A binder for the Activator of Hsp90 ATPase homologue 1/2-like C-terminal domain-containing protein from Bacillales faced a chemically mixed surface. Along the helices and adjoining strand of the site, nonpolar side chains lay among charged ones, so covering the former risked stripping water from the latter.

Target sequence: MDIITKMQVDVPRETVFEAFVDPEKIGGFWFSSSSERWEQGKTITLRYEEYDAELNINIERVEDNQLIAFTWGAHPITIQFEESEAGTVVTTTEKDFDTQDVKQLLGQKEGWVYMLSCLKVYLEHGVTIRAAIL

Starting 92-residue minibinder: QTLEEALDRFEDFLQFRILFAGKYIVIKKKMEDSGGDDEELEEELKEVKKNYRKALNSGEKNFEFILEYLIENGHDPEDVFSVKYRFFFRVF

In silico complex, binder last:
């Protein structure tokens, strides 16, 4: 089973895409830091300070302003950016879940909804709502 | 009742709660910056509170669906929701 999550963000597609790939921007809504710009074939070091965590991802595919693909553990991930009349629809897909592990499915769905909601507030209002885990 | 439908309803439930908190925080910051004396911001805050109450009512139905799905499929809702939601915004 794939976890598919969508969010309407009322800014141009290019602005939304840049928020993910730019190390100066991603800390406003998702990972605390990113070692460099996300480009196809690069290994990116991510930090998530709230969990004192560091990990590496390999950026498998980038289509400028349209798609980012990488793998997170055993799960292939895509982030897609589609133009809409009001701005952009962002779609995240995390693949290959066991349908019997409902706790993991709901946990990952929550994570994607939270990140995309933080993205929307960050880009539309310039406010970071990434709070400590409560 | 399908697992996909339960995930979609969970998405709706979460989006309303998180986005309301985001809008509330944004308006509160704007009010602080203006010294708290902006009629337009006060009216916007009233509208956000009104929409939040509407979202709570809708969210109850979506959450009830999730609970029914879990029970019908042999899961314990207390175990499923016992994990800290590291991305969940508890201010709501």
């Amino acid at each position: 089973m794939d976890i598919i999550t969508k969010m309407q963000v009322d800014v141009p597609r290019e602005t939304v895409f840049e928020a993910f790939v730019d190390p100066e921007k991603i800390g406003g809504f998702w990972f605390s830091s990113s070692s460099e710009r996300w480009e196809q074939g690069k290994t990116i070091t991510l930090r998530y300070e709230e969990y004192d965590a560091e990990l590496n991802i390999n950026i498998e595919r980038v289509e400028d302003n349209q798609l980012i693909a990488f793998t997170w553990g055993a799960h292939p991930i895509t982030i897609q950016f589609e133009e809409s009349e009001a701005g952009t629809v962002v779609t995240t897909t995390e693949k290959d879940f066991d349908t019997q592990d409902v706790k993991q499915l709901l946990g990952q769905k929550e994570g994607w909804v939270y990140m995309l909601s933080c993205l929307k507030v960050y880009l539309e209002h310039g406010v970071t709502i990434r709070a400590a885990i409560l | 009742q399908t697992l996909e439908e339960a995930l979609d309803r969970f998405e709706d439930f979460l989006q309303f709660r998180i986005l309301f908190a985001g809008k509330y925080i944004v308006i509160k910051k704007k009010m602080e910056d203006s010294g708290g004396d902006d009629e337009e911001l006060e009216e916007e805050l009233k509208e956000v509170k009104k929409n939040y109450r509407k979202a709570l009512n809708s969210g109850e139905k979506n959450f009830e669906f999730i609970l029914e799905y879990l029970i019908e499929n042999g899961h314990d809702p207390e175990d499923v929701f016992s994990v800290k939601y590291r991305f969940f915004f508890r201010v709501f």

All structures and binding effects described here were computed by a predictive model, not measured. Each candidate was made from, and compared with, the best design so far, called the incumbent.

## Candidate 1

With F10Y/E32R/V80M/F87Y, predicted affinity increased, and this design became the incumbent. Binder loop residue V80 had only grazed the target, whereas the longer methionine lay against target V102, K103 and L106. In helix 1, Y10 kept the phenylalanine's contacts with target L106, K109 and E110, while R32 and Y87 had no lasting partners. Added nonpolar burial by M80 was a plausible cause, though no substitution was tested alone.

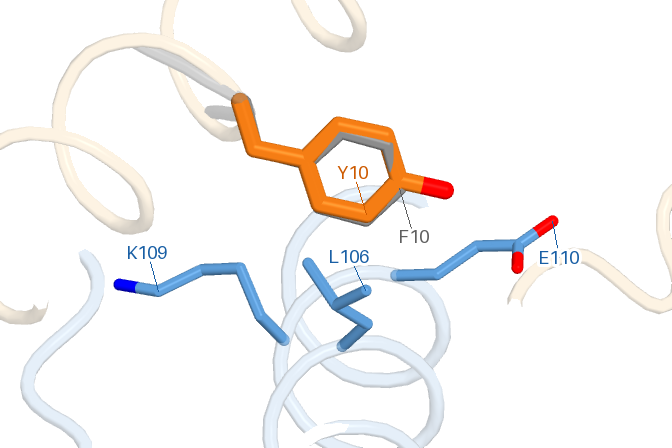
F10Y, with the old side chain gray, the new one orange, and target L106, K109 and E110 blue. These views use one predicted model apiece and draw its polar contacts as dashes; only those that persist from model to model count as bonds in the text.

## Candidate 2

L14V/G22T/D79W/M80N sent computed binding sharply down. No reliable bound arrangement emerged, so there were no new contacts to interpret. Shortening binder L14, which had covered target E110 and V113, and making M80 polar may both have cost packing.

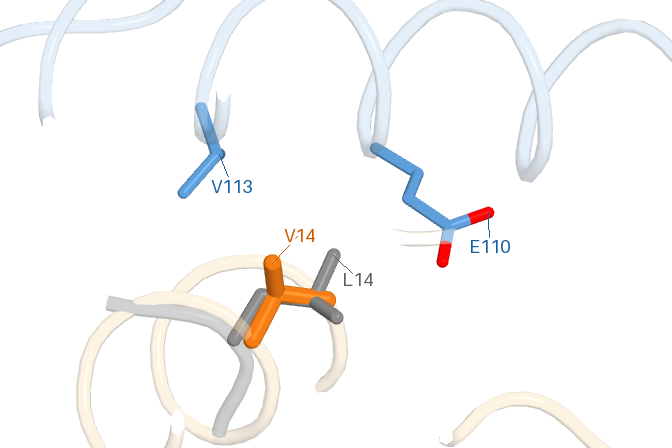
L14V beside target E110 and V113.

## Candidate 3

R86K raised predicted affinity and was carried forward. In binder helix 3, the arginine had formed a salt bridge with target E110, yet the lysine made no persistent contact. That loss did not itself explain the gain. Possibly it freed the carboxylate for other partners, since binder Y10 hydrogen-bonded to it in the new incumbent.

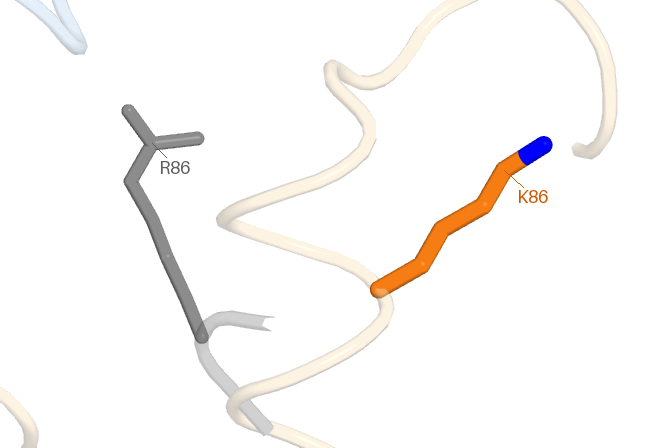
R86K, with the old binder laid onto the new pose and no target residue near enough to draw.

## Candidate 4

Predicted affinity decreased greatly with L3V/Y10V/L19I/M80A. On the target, V3 no longer reached T99 or L105, V10 lost L106 and the hydrogen bond to E110, and I19 lost M7 and S117. Binder A80 disengaged, and the pose shifted. Shorter or beta-branched side chains apparently could not span the same gaps.

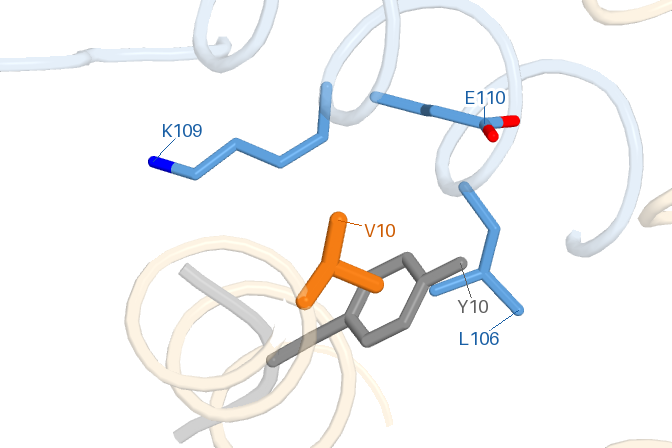
Y10V near target L106, K109 and E110.

## Candidate 5

Computed binding went up with Q15K/R17K/H75Y, and all three substitutions were retained. Like the glutamine, binder K15 hydrogen-bonded to the backbone of target K6 and rested against M7. Binder Y75 took over the histidine's loop contact with target V102, and position 17 remained unengaged. With the partners unchanged, the contacts left the gain unexplained.

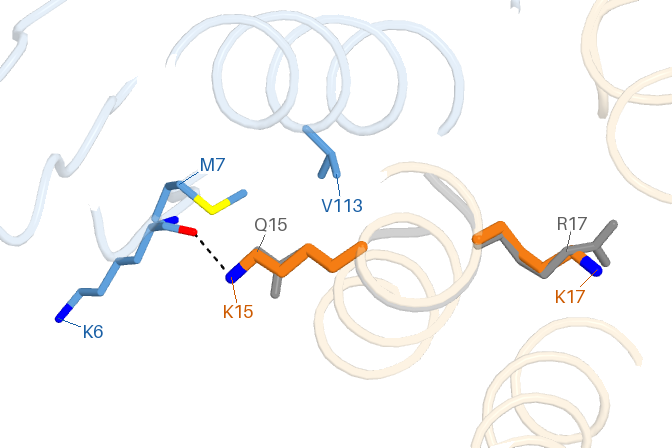
Q15K/R17K with target K6, M7 and V113.

## Candidate 6

V26L/N62H/Y69W caused a large decrease in predicted affinity. In binder helix 1, V26 had touched target H125 and V127, but leucine kept only H125. In binder helix 2, position 62 stayed out of contact and W69 reached target V102, an addition that evidently did not compensate.

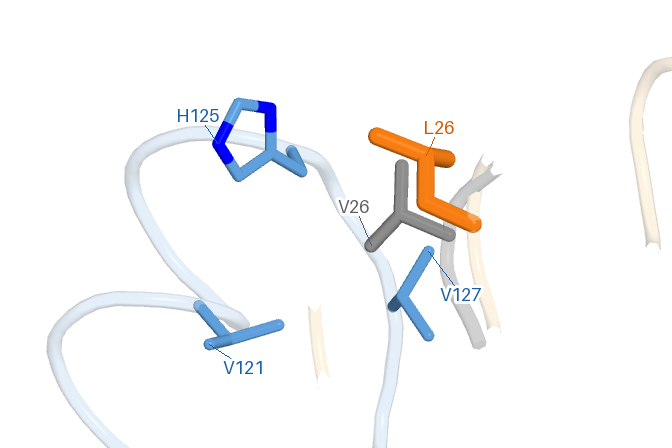
V26L facing target V121, H125 and V127.

## Candidate 7

After L3M/L7I/S82A, computed binding went down steeply. Binder M3 gave up target T99 and V102, I7 added target M1, and A82 lost a marginal contact with target E110. Binder M80 also released target V102 and K103, suggesting that even conservative changes of shape could unsettle this nonpolar cluster.

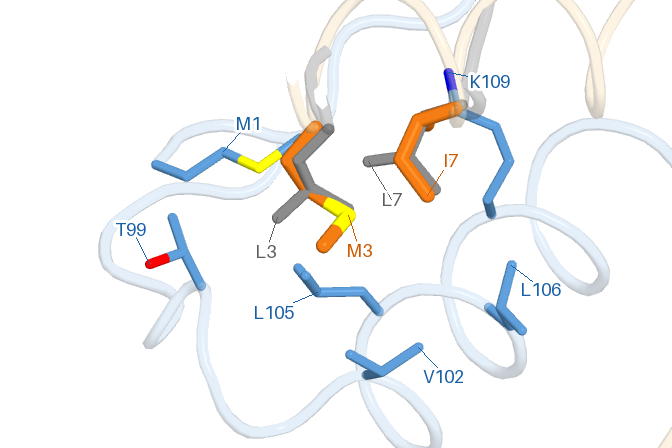
L3M/L7I among target M1, T99, V102, L105, L106 and K109.

## Candidate 8

R9H left predicted affinity essentially unchanged, and the incumbent stayed. Neither side chain at this helix 1 position engaged the target, which fitted the neutral result, although binder L7 lost contact with target L106 and K109.

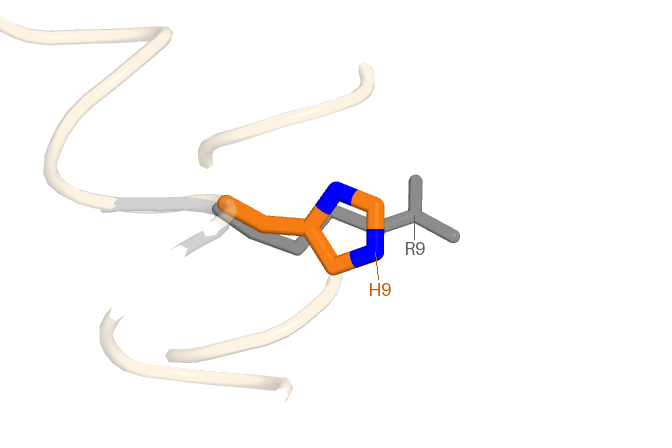
R9H, with no target residue close enough to draw.

## Candidate 9

V26L alone drove computed binding far down. The binder's leucine still met target H125 and V127, so lost partners were not the explanation; its extra bulk may have fitted poorly. This substitution could also have accounted for the loss in candidate 6.

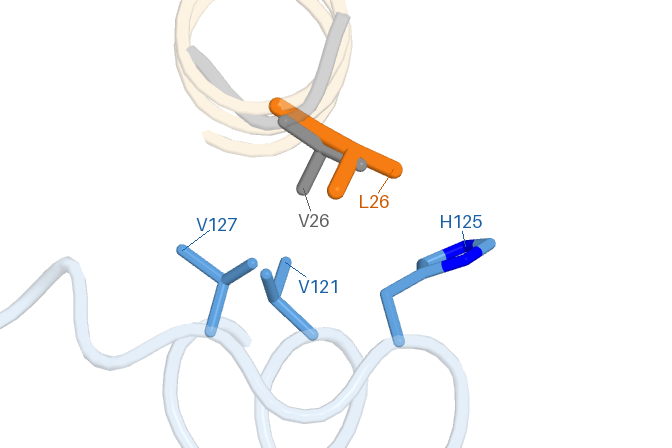
V26L alongside target V121, H125 and V127.

## Candidate 10

For V26L/D79R/M80L/F81R, predicted affinity decreased sharply. In the binder loop, R79 traded a backbone hydrogen bond to target K103 for a salt bridge with target E110, while L80 and R81 held no steady contacts. Binder L26 lost target V127. Because V26L was already costly alone, the loop's share remained uncertain.

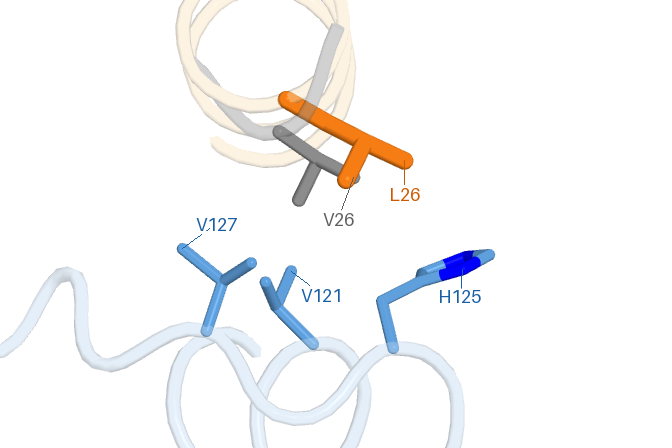
V26L and target V121, H125 and V127.

## Candidate 11

L7Q/L14Y/D79V lowered computed binding greatly, and the binder could not be placed with confidence. Glutamine put a polar amide where binder L7 had met target L105, L106 and K109, and tyrosine may have been too large for the space beside target E110 and V113.

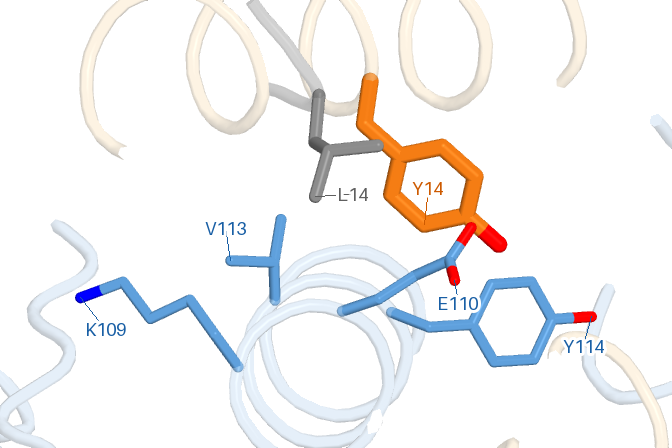
L14Y near target K109, E110, V113 and Y114.

## Candidate 12

A large decrease in predicted affinity followed L3F/G22D/K84R. Binder F3 lost target M1 and T99, and R84 lacked the lysine's hydrogen bond to target Y51. Binder D22 pressed against target V121 and gained a hydrogen bond to H125, but partly burying its charge may have cost more than the bond returned.

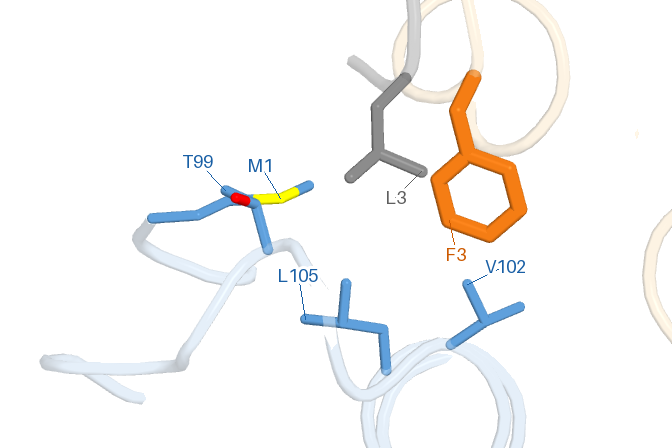
L3F with target M1, T99, V102 and L105.

## Candidate 13

Computed binding fell steeply with L7A/K15Q/L19A/Y75L, and no dependable complex was modelled. The alanines removed leucines that had covered target L105, L106 and K109 from position 7, and M7, S117 and K120 from position 19. Lost packing was a likely cause, though inseparable from the other two substitutions.

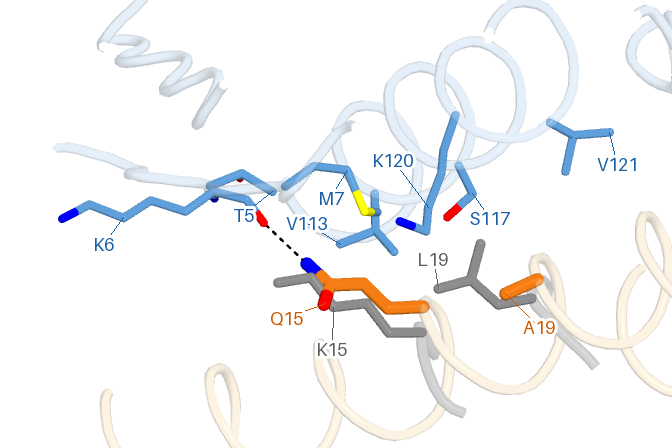
K15Q/L19A with target residues including K6, M7, S117 and K120.

## Candidate 14

G22N on its own greatly decreased predicted affinity. This glycine in binder helix 1 had just brushed target V121 and I129, whereas asparagine sat against V121. The helix probably passed too close to accept a larger residue, consistent with the threonine and aspartate in candidates 2 and 12.

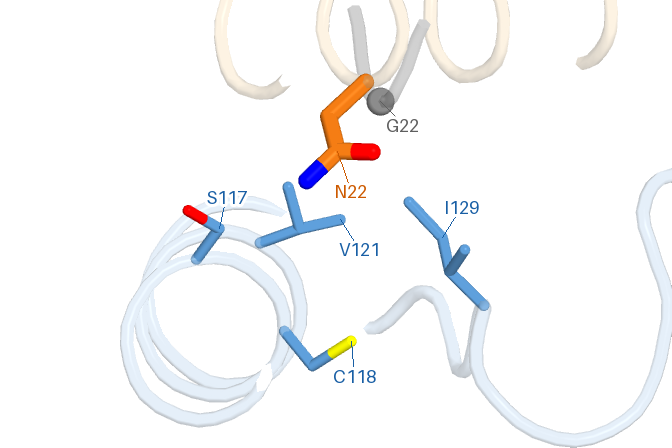
G22N opposite target S117, C118, V121 and I129.

## Candidate 15

With D79E/V83G/K84L/Y85E, computed binding went down. Binder E79 preserved the backbone hydrogen bond to target K103, and position 83 still touched nothing on the target. In helix 3, however, L84 lost target Y51 and L134, and E85 lost the tyrosine's packing and hydrogen bond at target E110, whose charge may also have repelled it.

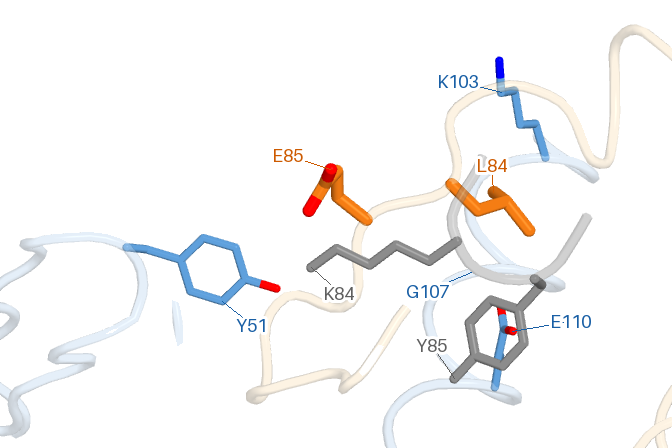
K84L/Y85E, with the old binder laid onto the new pose, near target Y51, K103, G107 and E110.

## Candidate 16

E4I/L7E/E11N/A21M reduced predicted affinity drastically, leaving the binding geometry unresolved. Binder E11 had formed a salt bridge with target K109 and a hydrogen bond to the K6 backbone. Removing that charge while introducing one at nonpolar position 7 probably mismatched both sites.

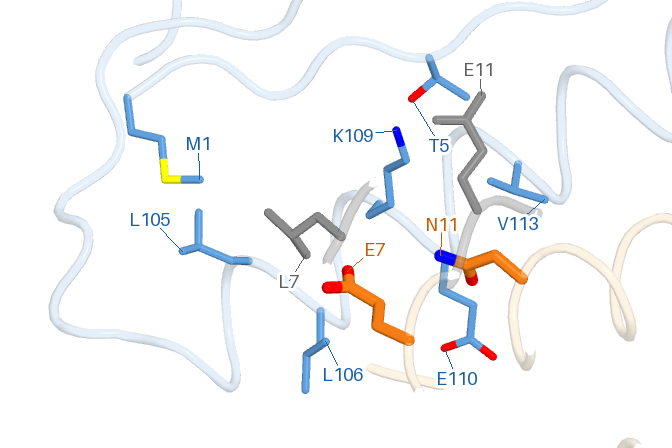
L7E/E11N with target residues including T5, L105, L106 and K109.

## Candidate 17

E11W/L70K/Y75W/Y85R took computed binding far down, with no trustworthy pose. Tryptophan could not replace the salt bridge of binder E11, and lysine brought charge to where L70, in helix 2, had covered target L106. Either might have contributed, as might replacing the two interface tyrosines.

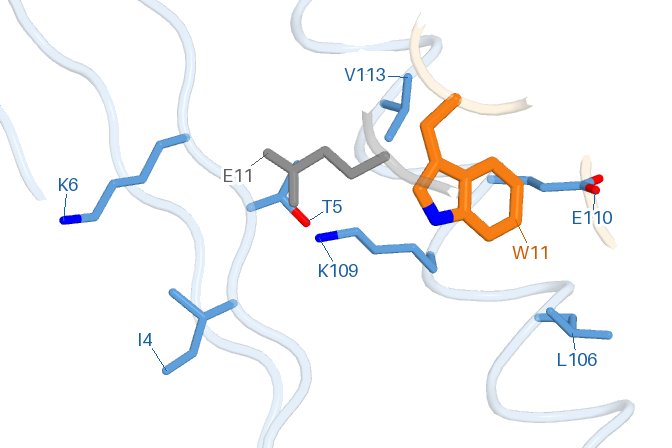
E11W with target residues including T5, K6, K109 and V113.

## Candidate 18

Predicted affinity dropped sharply with Y10N/E11L/I25M/L70Q, and the binder's placement was again uncertain. The substitutions plausibly inverted the local chemistry, offering polar amides to target L106 and a hydrocarbon to the charge of target K109. The effect of replacing binder I25, which had touched target I129, could not be separated.

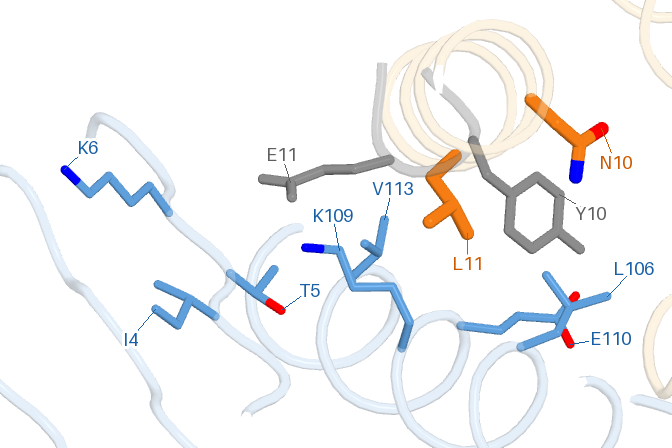
Y10N/E11L with target residues including K6, L106, K109 and E110.

## The resulting design

Candidate 5 was the best overall, carrying F10Y/Q15K/R17K/E32R/H75Y/V80M/R86K/F87Y. Its interface was confidently modelled, and its predicted affinity was far above that of the starting design.

Final sequence: QTLEEALDRYEDFLKFKILFAGKYIVIKKKMRDSGGDDEELEEELKEVKKNYRKALNSGEKNFEFILEYLIENGYDPEDMFSVKYKYFFRVF

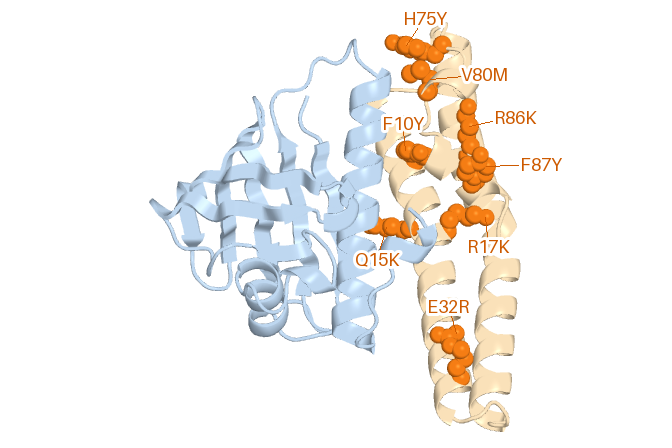
The final complex, with the target pale blue, the binder pale orange, and side chains differing from the start as orange spheres.

The predictions favored an interface carried by binder helix 1, with leucines at 3, 7, 14 and 19 for nonpolar packing. Between them, E11 paired with target K109, Y10 hydrogen-bonded to target E110, and K15 bonded to the backbone of target K6. Binder L70, Y75 and M80 covered the patch around target V102 and L106, while binder K84 and Y85 supplied hydrogen bonds to target Y51 and the E110 backbone. Most of these preferences were inferred from grouped substitutions.

Single substitutions favored glycine over asparagine at binder position 22, valine over leucine at 26, and lysine over arginine at 86. The changes to avoid, by these predictions, were added bulk at 22 or 26, shortened, reshaped or polar replacements for the packing residues, and loss of the carboxylate at 11.